# Shaping a minibinder for an Aerococcaceae transcriptional repressor

The starting design is an 83-residue helical minibinder that lays its second and third helices against a transcriptional repressor from Aerococcaceae. Every structure and every verdict on binding here is computed, not measured.

Target sequence: MLAELKEKHVRITEPRRAILTYMVESHSHPTVEEIYDDLLPNYPGMSLATVYNNLSTLVEHGYVKEMKFSGITSRYDFIGNQHFHIICERCGLVEDFPYRDLTPFIEDAEDATGYQVSSVSMEMFGICPECQDEKD

Starting binder: SMEEIRERLLRSLNELKEKLKARIEKVKKGGGDEDSEEILEVMLFIVEDLIEELEEEEDFDSAHIARMIRNLRQMLEIEIRRQ

Structure prediction before any mutation:
Amino acid sequence: MLAELKEKHVRITEPRRAILTYMVESHSHPTVEEIYDDLLPNYPGMSLATVYNNLSTLVEHGYVKEMKFSGITSRYDFIGNQHFHIICERCGLVEDFPYRDLTPFIEDAEDATGYQVSSVSMEMFGICPECQDEKD
Amino acid sequence: SMEEIRERLLRSLNELKEKLKARIEKVKKGGGDEDSEEILEVMLFIVEDLIEELEEEEDFDSAHIARMIRNLRQMLEIEIRRQ
Repeated sequence: MLAELKEKHVRITEPRRAILTYMVESHSHPTVEEIYDDLLPNYPGMSLATVYNNLSTLVEHGYVKEMKFSGITSRYDFIGNQHFHIICERCGLVEDFPYRDLTPFIEDAEDATGYQVSSVSMEMFGICPECQDEKD
Repeated sequence: SMEEIRERLLRSLNELKEKLKARIEKVKKGGGDEDSEEILEVMLFIVEDLIEELEEEEDFDSAHIARMIRNLRQMLEIEIRRQ
């Protein structure tokens, strides 16, 4: 294991490879710290700044969406996870739910506007069950 | 069959591999974004790892590999549109 790594040519892209692979395989919406904590055991030279900088590059290139909400730590979603999201307005919990066939909705929008639709995303906002159980 | 699925996945991965190589060369020649070249090379590493897994392993997770191919194709489409 470690001996194999010593015999291989280590490229400058190793941190980016680790982070990109993590995001492509992930079914969750991690924070920077969650990604860092998960990667650190296998990449002990990885810094929090390195994770953040590579995520920012992936967001800039369109591979990752940064989910920002006021007062809540950003979470990151890989674009290939084309899910519908529901976000708790109080705590920031993000959940996926099964999407449905949107063809009728898209057709209605094209008919009404004349646009040729190229993509759709959906985010719903509400109050999660745990926040509902909390009294004001 | 599992062997028919393996062959189909390998064809898809090899096609993607060649497209990635061609795109990397185009970015190098065009004086493209340094980050784009690095991201494309990481994508190529992932494709090559998946090919090796399919060629060397008796058992494989076909759903996972198919999902990885889909995800990598989407990423390549994004890079191509960026110019």

On binder helix 2, Asp35 and Glu38 form salt bridges with target Arg16, Ile39 rests against target His61 and Tyr63, and Val42 meets target Arg17 and Leu20. On binder helix 3, Met68 covers target Val24 and Glu25, while Met75 sits among target Leu20, Val24, Tyr63 and Phe78.

Each round makes substitutions in the parent sequence, meaning the best binder so far, and is judged against it.

## Round 1: V42I

Does V42I sacrifice predicted binding strength?

Result: No, predicted strength is preserved.

Isoleucine adds one carbon to this helix 2 side chain, keeping target Arg17 and Leu20 and also reaching Arg16. The binder shifts, bringing its Phe45 against target His9 and Arg17. The added contacts bring no clear benefit, so valine stays.

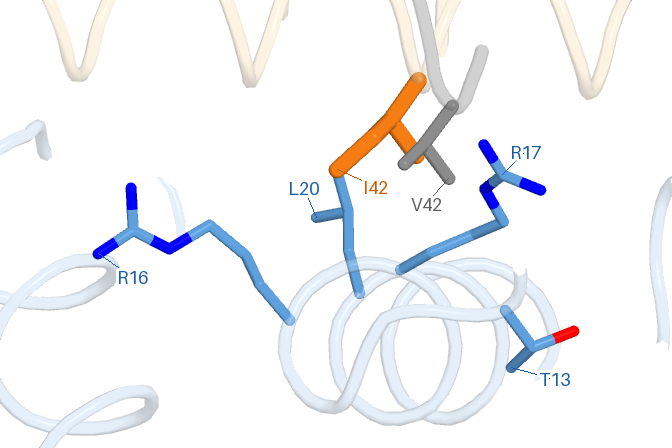
V42I beside target Thr13, Arg16, Arg17 and Leu20, with the old side chain gray, the new one orange and target residues blue. In every panel, a dashed line is a polar contact in that particular model; some don't hold up in repeat predictions, and the text doesn't count them.

## Round 2: E41M, D49E and N71D

Do E41M, D49E and N71D make a better or a worse predicted binder?

Result: A worse predicted binder.

In the parent sequence, Asn71 on helix 3 hydrogen-bonds to the backbone of target Val24 and touches target Phe78. Binder Glu41 and Asp49, on helix 2, have no consistent target partner. The variant cannot be placed reliably and is dropped. Aspartate lacks asparagine's hydrogen-bond donor, which may matter, but the three effects cannot be separated.

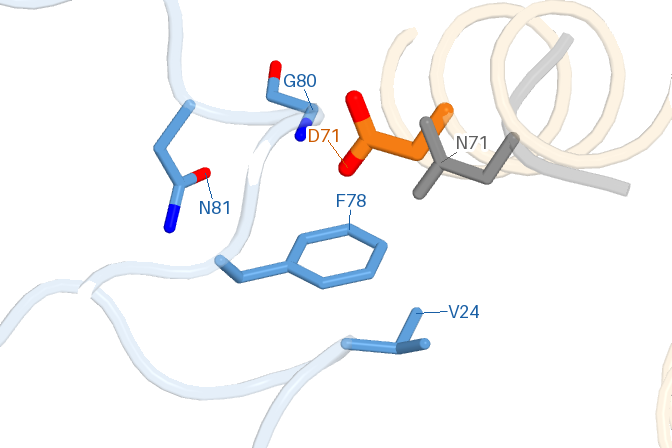
N71D with target Val24, Phe78, Gly80 and Asn81.

## Round 3: M43S

Is predicted binding preserved in the M43S variant?

Result: No, predicted binding is reduced.

Binder Met43, on helix 2, makes no lasting contact with the target, and the variant's placement is uncertain, so contacts do not explain the loss. A small polar serine may remove packing that supports the binding helices. Methionine stays.

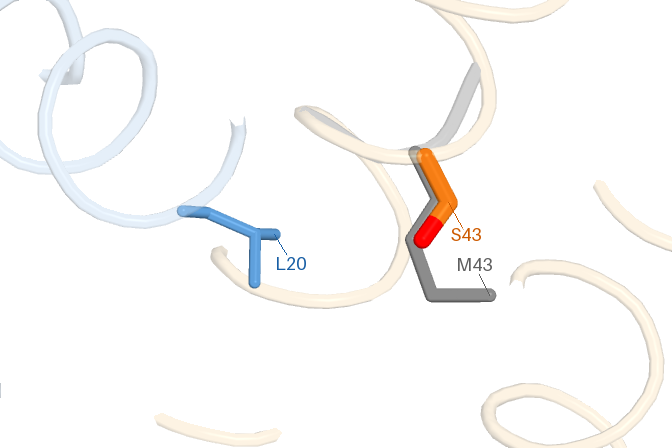
M43S, overlaid on the earlier pose, with target Leu20.

## Round 4: F45N

Is F45N predicted to bind better than, worse than or the same as the parent sequence?

Result: About the same in the prediction.

Phenylalanine at this helix 2 position only grazes target Arg11, and asparagine only grazes target Arg17. Binder Glu38 also loses its packing against target Arg16. The aromatic ring appears dispensable, but the substitution is not kept.

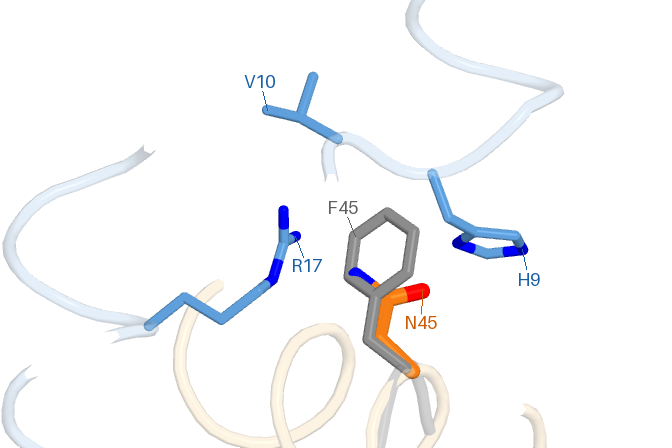
F45N with target His9, Val10 and Arg17.

## Round 5: I78V

How does I78V alter the modelled interaction?

Result: Its predicted strength is essentially unaltered.

Binder Ile78, late in helix 3, leans on target Tyr63. In a shifted pose, the smaller valine keeps that contact and also meets target Gly62 and Ile79. Either branched hydrophobic residue seems adequate, and the parent sequence is unchanged.

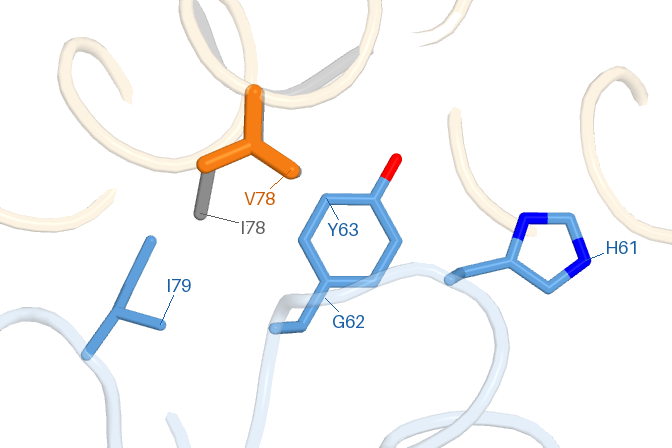
I78V with target His61, Gly62, Tyr63 and Ile79.

## Round 6: R82K

Does R82K sacrifice predicted binding strength?

Result: No, computed strength holds about level.

Arg82, in the binder's tail, hydrogen-bonds to target His61 and lies against it. Lysine gives up that packing but bonds to both the histidine and its backbone. As the pose moves, binder Ser36 also bonds to that histidine and binder Phe45 meets target Arg17. These exchanges may balance out, and arginine stays.

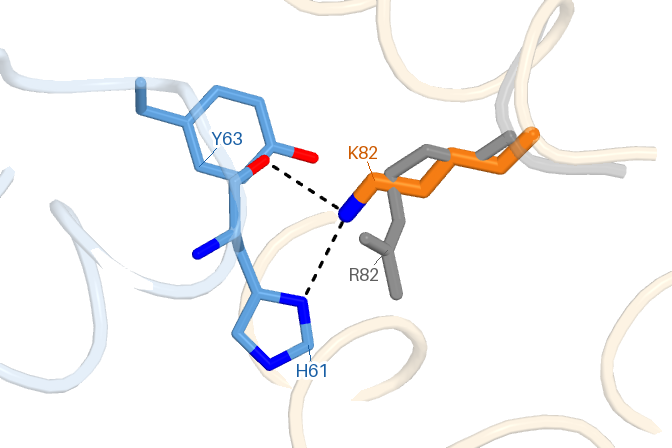
R82K with target His61 and Tyr63.

## Round 7: E38S, F45Q and M68W

Do E38S, F45Q and M68W make a better or a worse predicted binder?

Result: A far better predicted binder, which becomes the parent sequence.

On helix 3, Trp68 keeps methionine's contacts with target Val24 and Glu25, extends to Thr21 and adds a hydrogen bond to Glu25. On helix 2, Ser38 replaces the salt bridge to target Arg16 with a hydrogen bond, while Gln45 only brushes target Arg17.

Elsewhere, binder Val42 reaches target Arg16, binder Ile46 meets target Arg17, and binder His64 bonds to target Glu25. The binder loses Val42's contact with target Leu20 and the hydrogen bonds from its Asn71 and Arg82. Tryptophan's broad ring and NH group plausibly suit a partly hydrophobic, partly acidic patch, but the gain belongs to all three substitutions together.

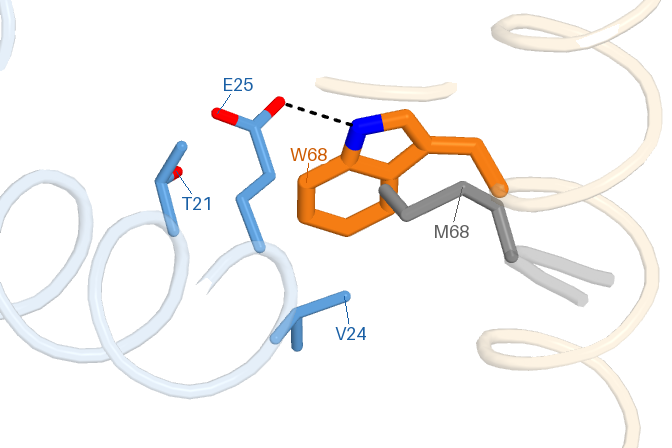
M68W with target Thr21, Val24 and Glu25.

## Round 8: V42M

Is predicted binding preserved in the V42M variant?

Result: No, it is predicted to weaken.

Methionine retains valine's contacts with target Arg16 and Arg17 and adds Leu20. However, packing is lost between binder Ser38 and target Arg16, and between binder Asn71 and target Val24. The longer, more flexible side chain may disturb the surrounding fit, and it is not kept.

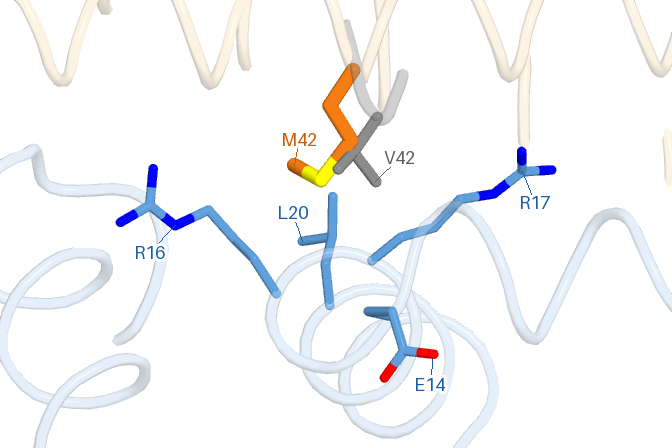
V42M with target Glu14, Arg16, Arg17 and Leu20.

## Round 9: I39K, D49E and Q74I

With I39K, D49E and Q74I, is predicted binding better, worse or the same?

Result: Far worse in the prediction.

In the parent sequence, Ile39 nestles among target Leu58, His61 and Tyr63, binder Asp49 now forms a salt bridge with target Arg17, and binder Gln74 skims target Ile79 and Gly80. No dependable arrangement emerges for the variant, which is discarded. Placing lysine's charge in a largely hydrophobic site is a likely cost, though the other substitutions may contribute.

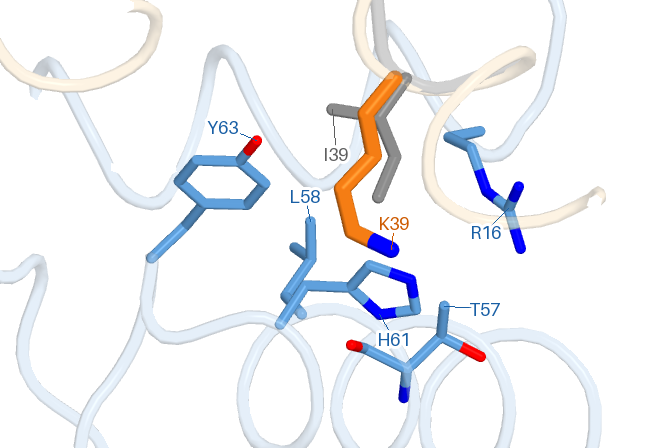
I39K, overlaid on the earlier pose, with target Arg16, Thr57, Leu58, His61 and Tyr63.

## Round 10: D49Y, W68Y and M75Y

How do D49Y, W68Y and M75Y alter the modelled interaction?

Result: The predicted interaction is greatly diminished.

The variant's position on the target is unclear, so only the old contacts offer clues. Binder Tyr49 lacks the charge that paired with target Arg17, binder Tyr68 offers a smaller ring to target Thr21, Val24 and Glu25, and binder Tyr75 may crowd target Leu20, Tyr63 and Phe78. Any of these could hurt, and none is carried forward.

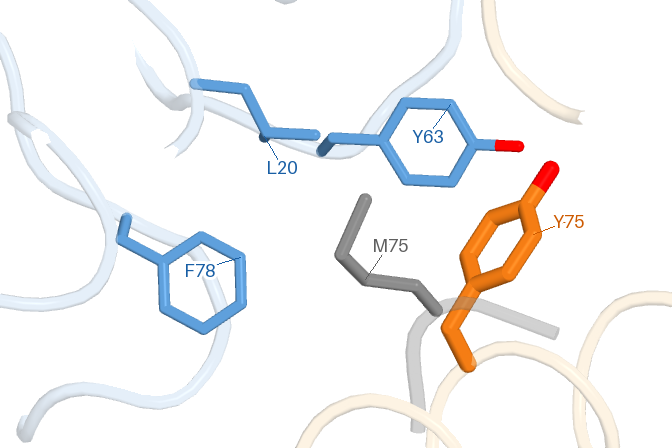
M75Y, overlaid on the earlier pose, with target Leu20, Tyr63 and Phe78.

## Round 11: M75A

Does M75A sacrifice predicted binding strength?

Result: Yes, predicted strength is sacrificed.

Alanine still touches target Tyr63 and Phe78 but no longer reaches Leu20. The binder resettles, and its Ile78 leaves target Tyr63. New contacts from binder Met43, Arg67 and Gln74, to target Tyr63, Asn81 and Gly80 respectively, apparently fail to compensate. Methionine probably fills this hydrophobic patch more completely, and it stays.

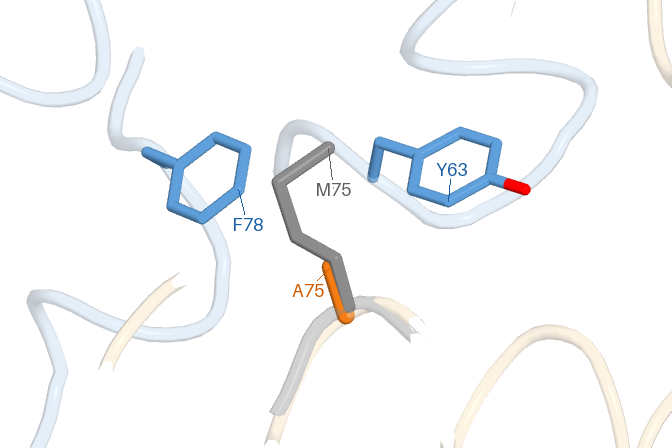
M75A with target Tyr63 and Phe78.

## Round 12: R70Y

Does R70Y make a better or a worse predicted binder?

Result: A worse predicted binder.

Arg70, on helix 3, has no regular target partner in the parent sequence. Tyrosine reaches target His85 and Val94, outside the main site, and binder Arg82 regains its hydrogen bond to target His61. These gains leave the decline unexplained, a reminder that more contact need not help. Arginine stays.

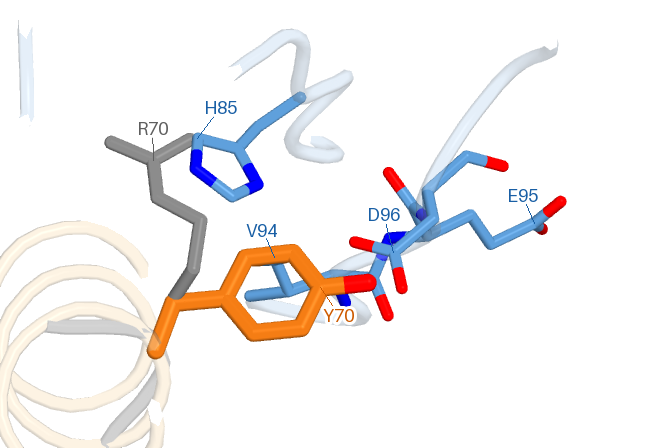
R70Y with target His85, Val94, Glu95 and Asp96.

## Round 13: D35N, H64Q and N71H

Is predicted binding preserved with D35N, H64Q and N71H?

Result: No, computed binding is reduced.

Binder Asn35 trades the salt bridge with target Arg16 for a hydrogen bond, keeping target Thr57 and adding His61. Binder Gln64 loses histidine's bond to target Glu25. Binder His71 keeps target Val24 and Phe78 and adds Gly80. Binder Ser38 and Val42 also stop packing against target Arg16. Weaker polar pairing may explain the combined loss, and the set is dropped.

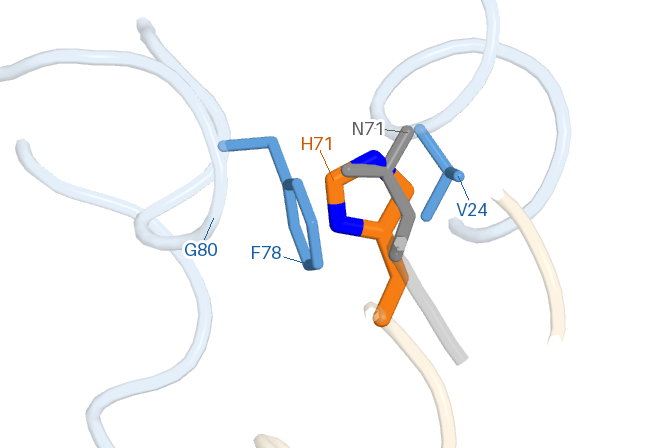
N71H with target Val24, Phe78 and Gly80.

## Round 14: V42I

In the current parent sequence, does V42I leave predicted binding better, worse or the same?

Result: Predicted binding is about the same.

Both side chains lie against target Arg16 and Arg17, although binder Ser38 loses its packing on that first arginine. As in round 1, a slightly larger branched residue seems tolerated without benefit. Valine stays.

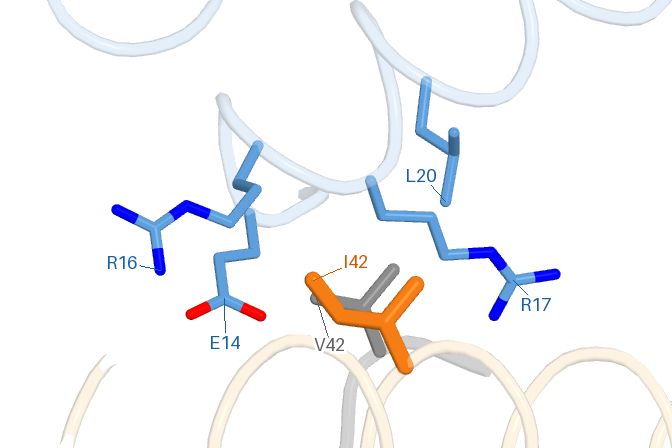
V42I with target Glu14, Arg16, Arg17 and Leu20.

## Round 15: I39P, N71F and E79R

How do I39P, N71F and E79R alter the modelled interaction?

Result: It is predicted to weaken sharply.

These substitutions replace the binder's Ile39 against target Leu58, His61 and Tyr63, its Asn71 against target Val24 and Phe78, and its Glu79, which hydrogen-bonds to target Tyr63. The variant has no trustworthy bound structure. Proline may distort helix 2, while added bulk and a reversed charge may disrupt helix 3's fit. No single cause is isolated, and the parent sequence stands.

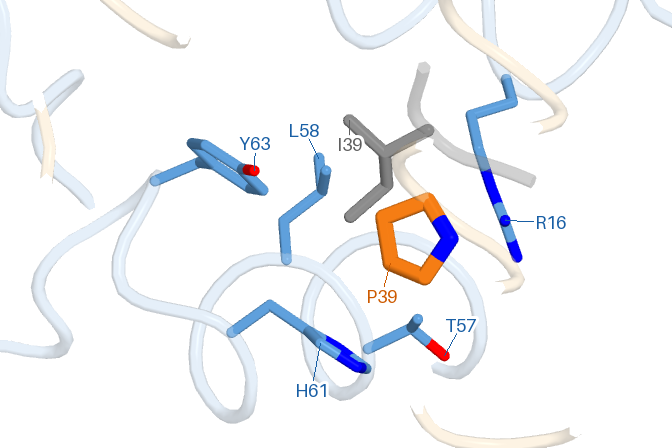
I39P with target Arg16, Thr57, Leu58, His61 and Tyr63.

## Round 16: I39L

Does I39L sacrifice predicted binding strength?

Result: No, predicted strength improves, and Leu39 joins the parent sequence.

Leucine keeps target His61 and Tyr63 while exchanging Leu58 for Arg16. Binder Met43 now touches target Tyr63, and binder His64 settles against target Glu25. The gain comes despite binder Asp35 approaching the like-charged target Glu60 and binder Ser38 losing packing on target Arg16. Moving the side chain's branch outward may let helix 2 seat better.

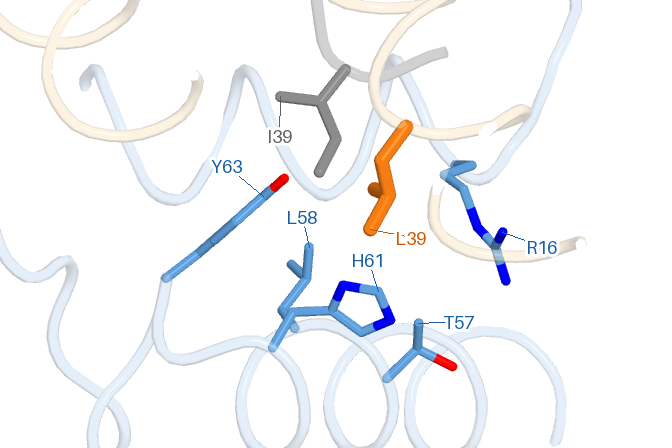
I39L with target Arg16, Thr57, Leu58, His61 and Tyr63.

## Round 17: E52F

Does E52F make a better or a worse predicted binder?

Result: Neither; predicted binding stays comparable.

Neither glutamate nor phenylalanine at this helix 2 position consistently reaches the target, which probably explains why so large a chemical change matters so little. Glutamate stays.

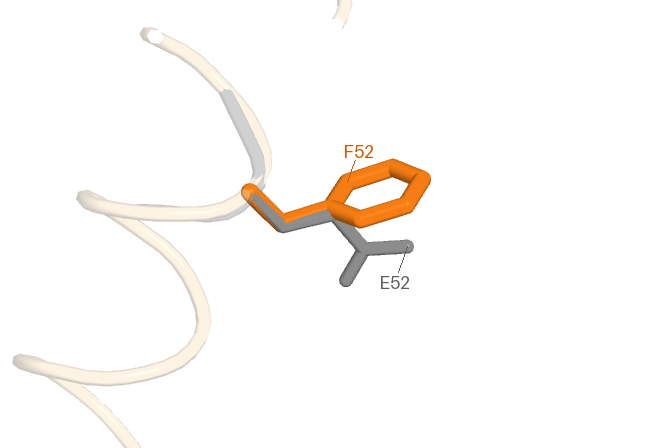
E52F, with no target residue close enough to be drawn.

## What this target wants from a binder

The best design comes from round 16. It carries E38S, I39L, F45Q and M68W and is predicted to bind far better than the starting design.

Final binder: SMEEIRERLLRSLNELKEKLKARIEKVKKGGGDEDSESLLEVMLQIVEDLIEELEEEEDFDSAHIARWIRNLRQMLEIEIRRQ

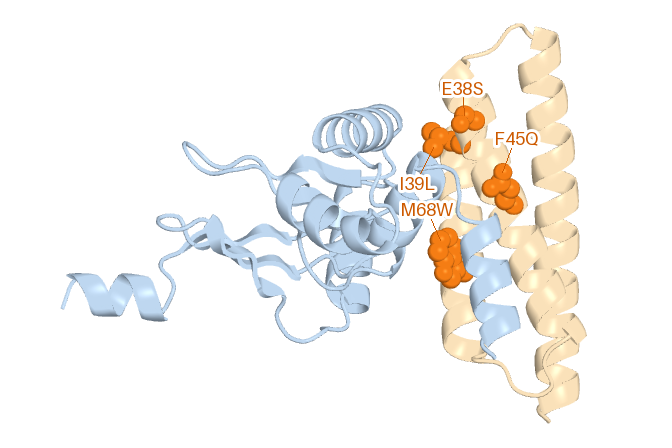
The final complex, with the target pale blue, the binder pale orange and side chains that differ from the start as orange spheres.

The predictions favor a hydrophobic center around target Leu20, Tyr63 and Phe78. On the binder, leucine outperforms isoleucine at 39, and methionine outperforms serine at 43 and alanine at 75. Valine and isoleucine serve about equally at binder positions 42 and 78.

Around that center, the favored design pairs binder Asp35 and Ser38 with target Arg16, binder Asp49 with target Arg17, and binder Glu79 and Arg82 with target His61. Its His64 and Trp68 bond to target Glu25, and its Asn71 fits against target Val24 and Phe78. Most of these positions change only in combinations, so their individual value is inferred.

The predictions argue against shrinking binder residues 43 or 75, and against methionine at 42 or tyrosine at 70. Combinations that put lysine or proline at 39, or remove the acidic partners of the target's arginines, also fare poorly.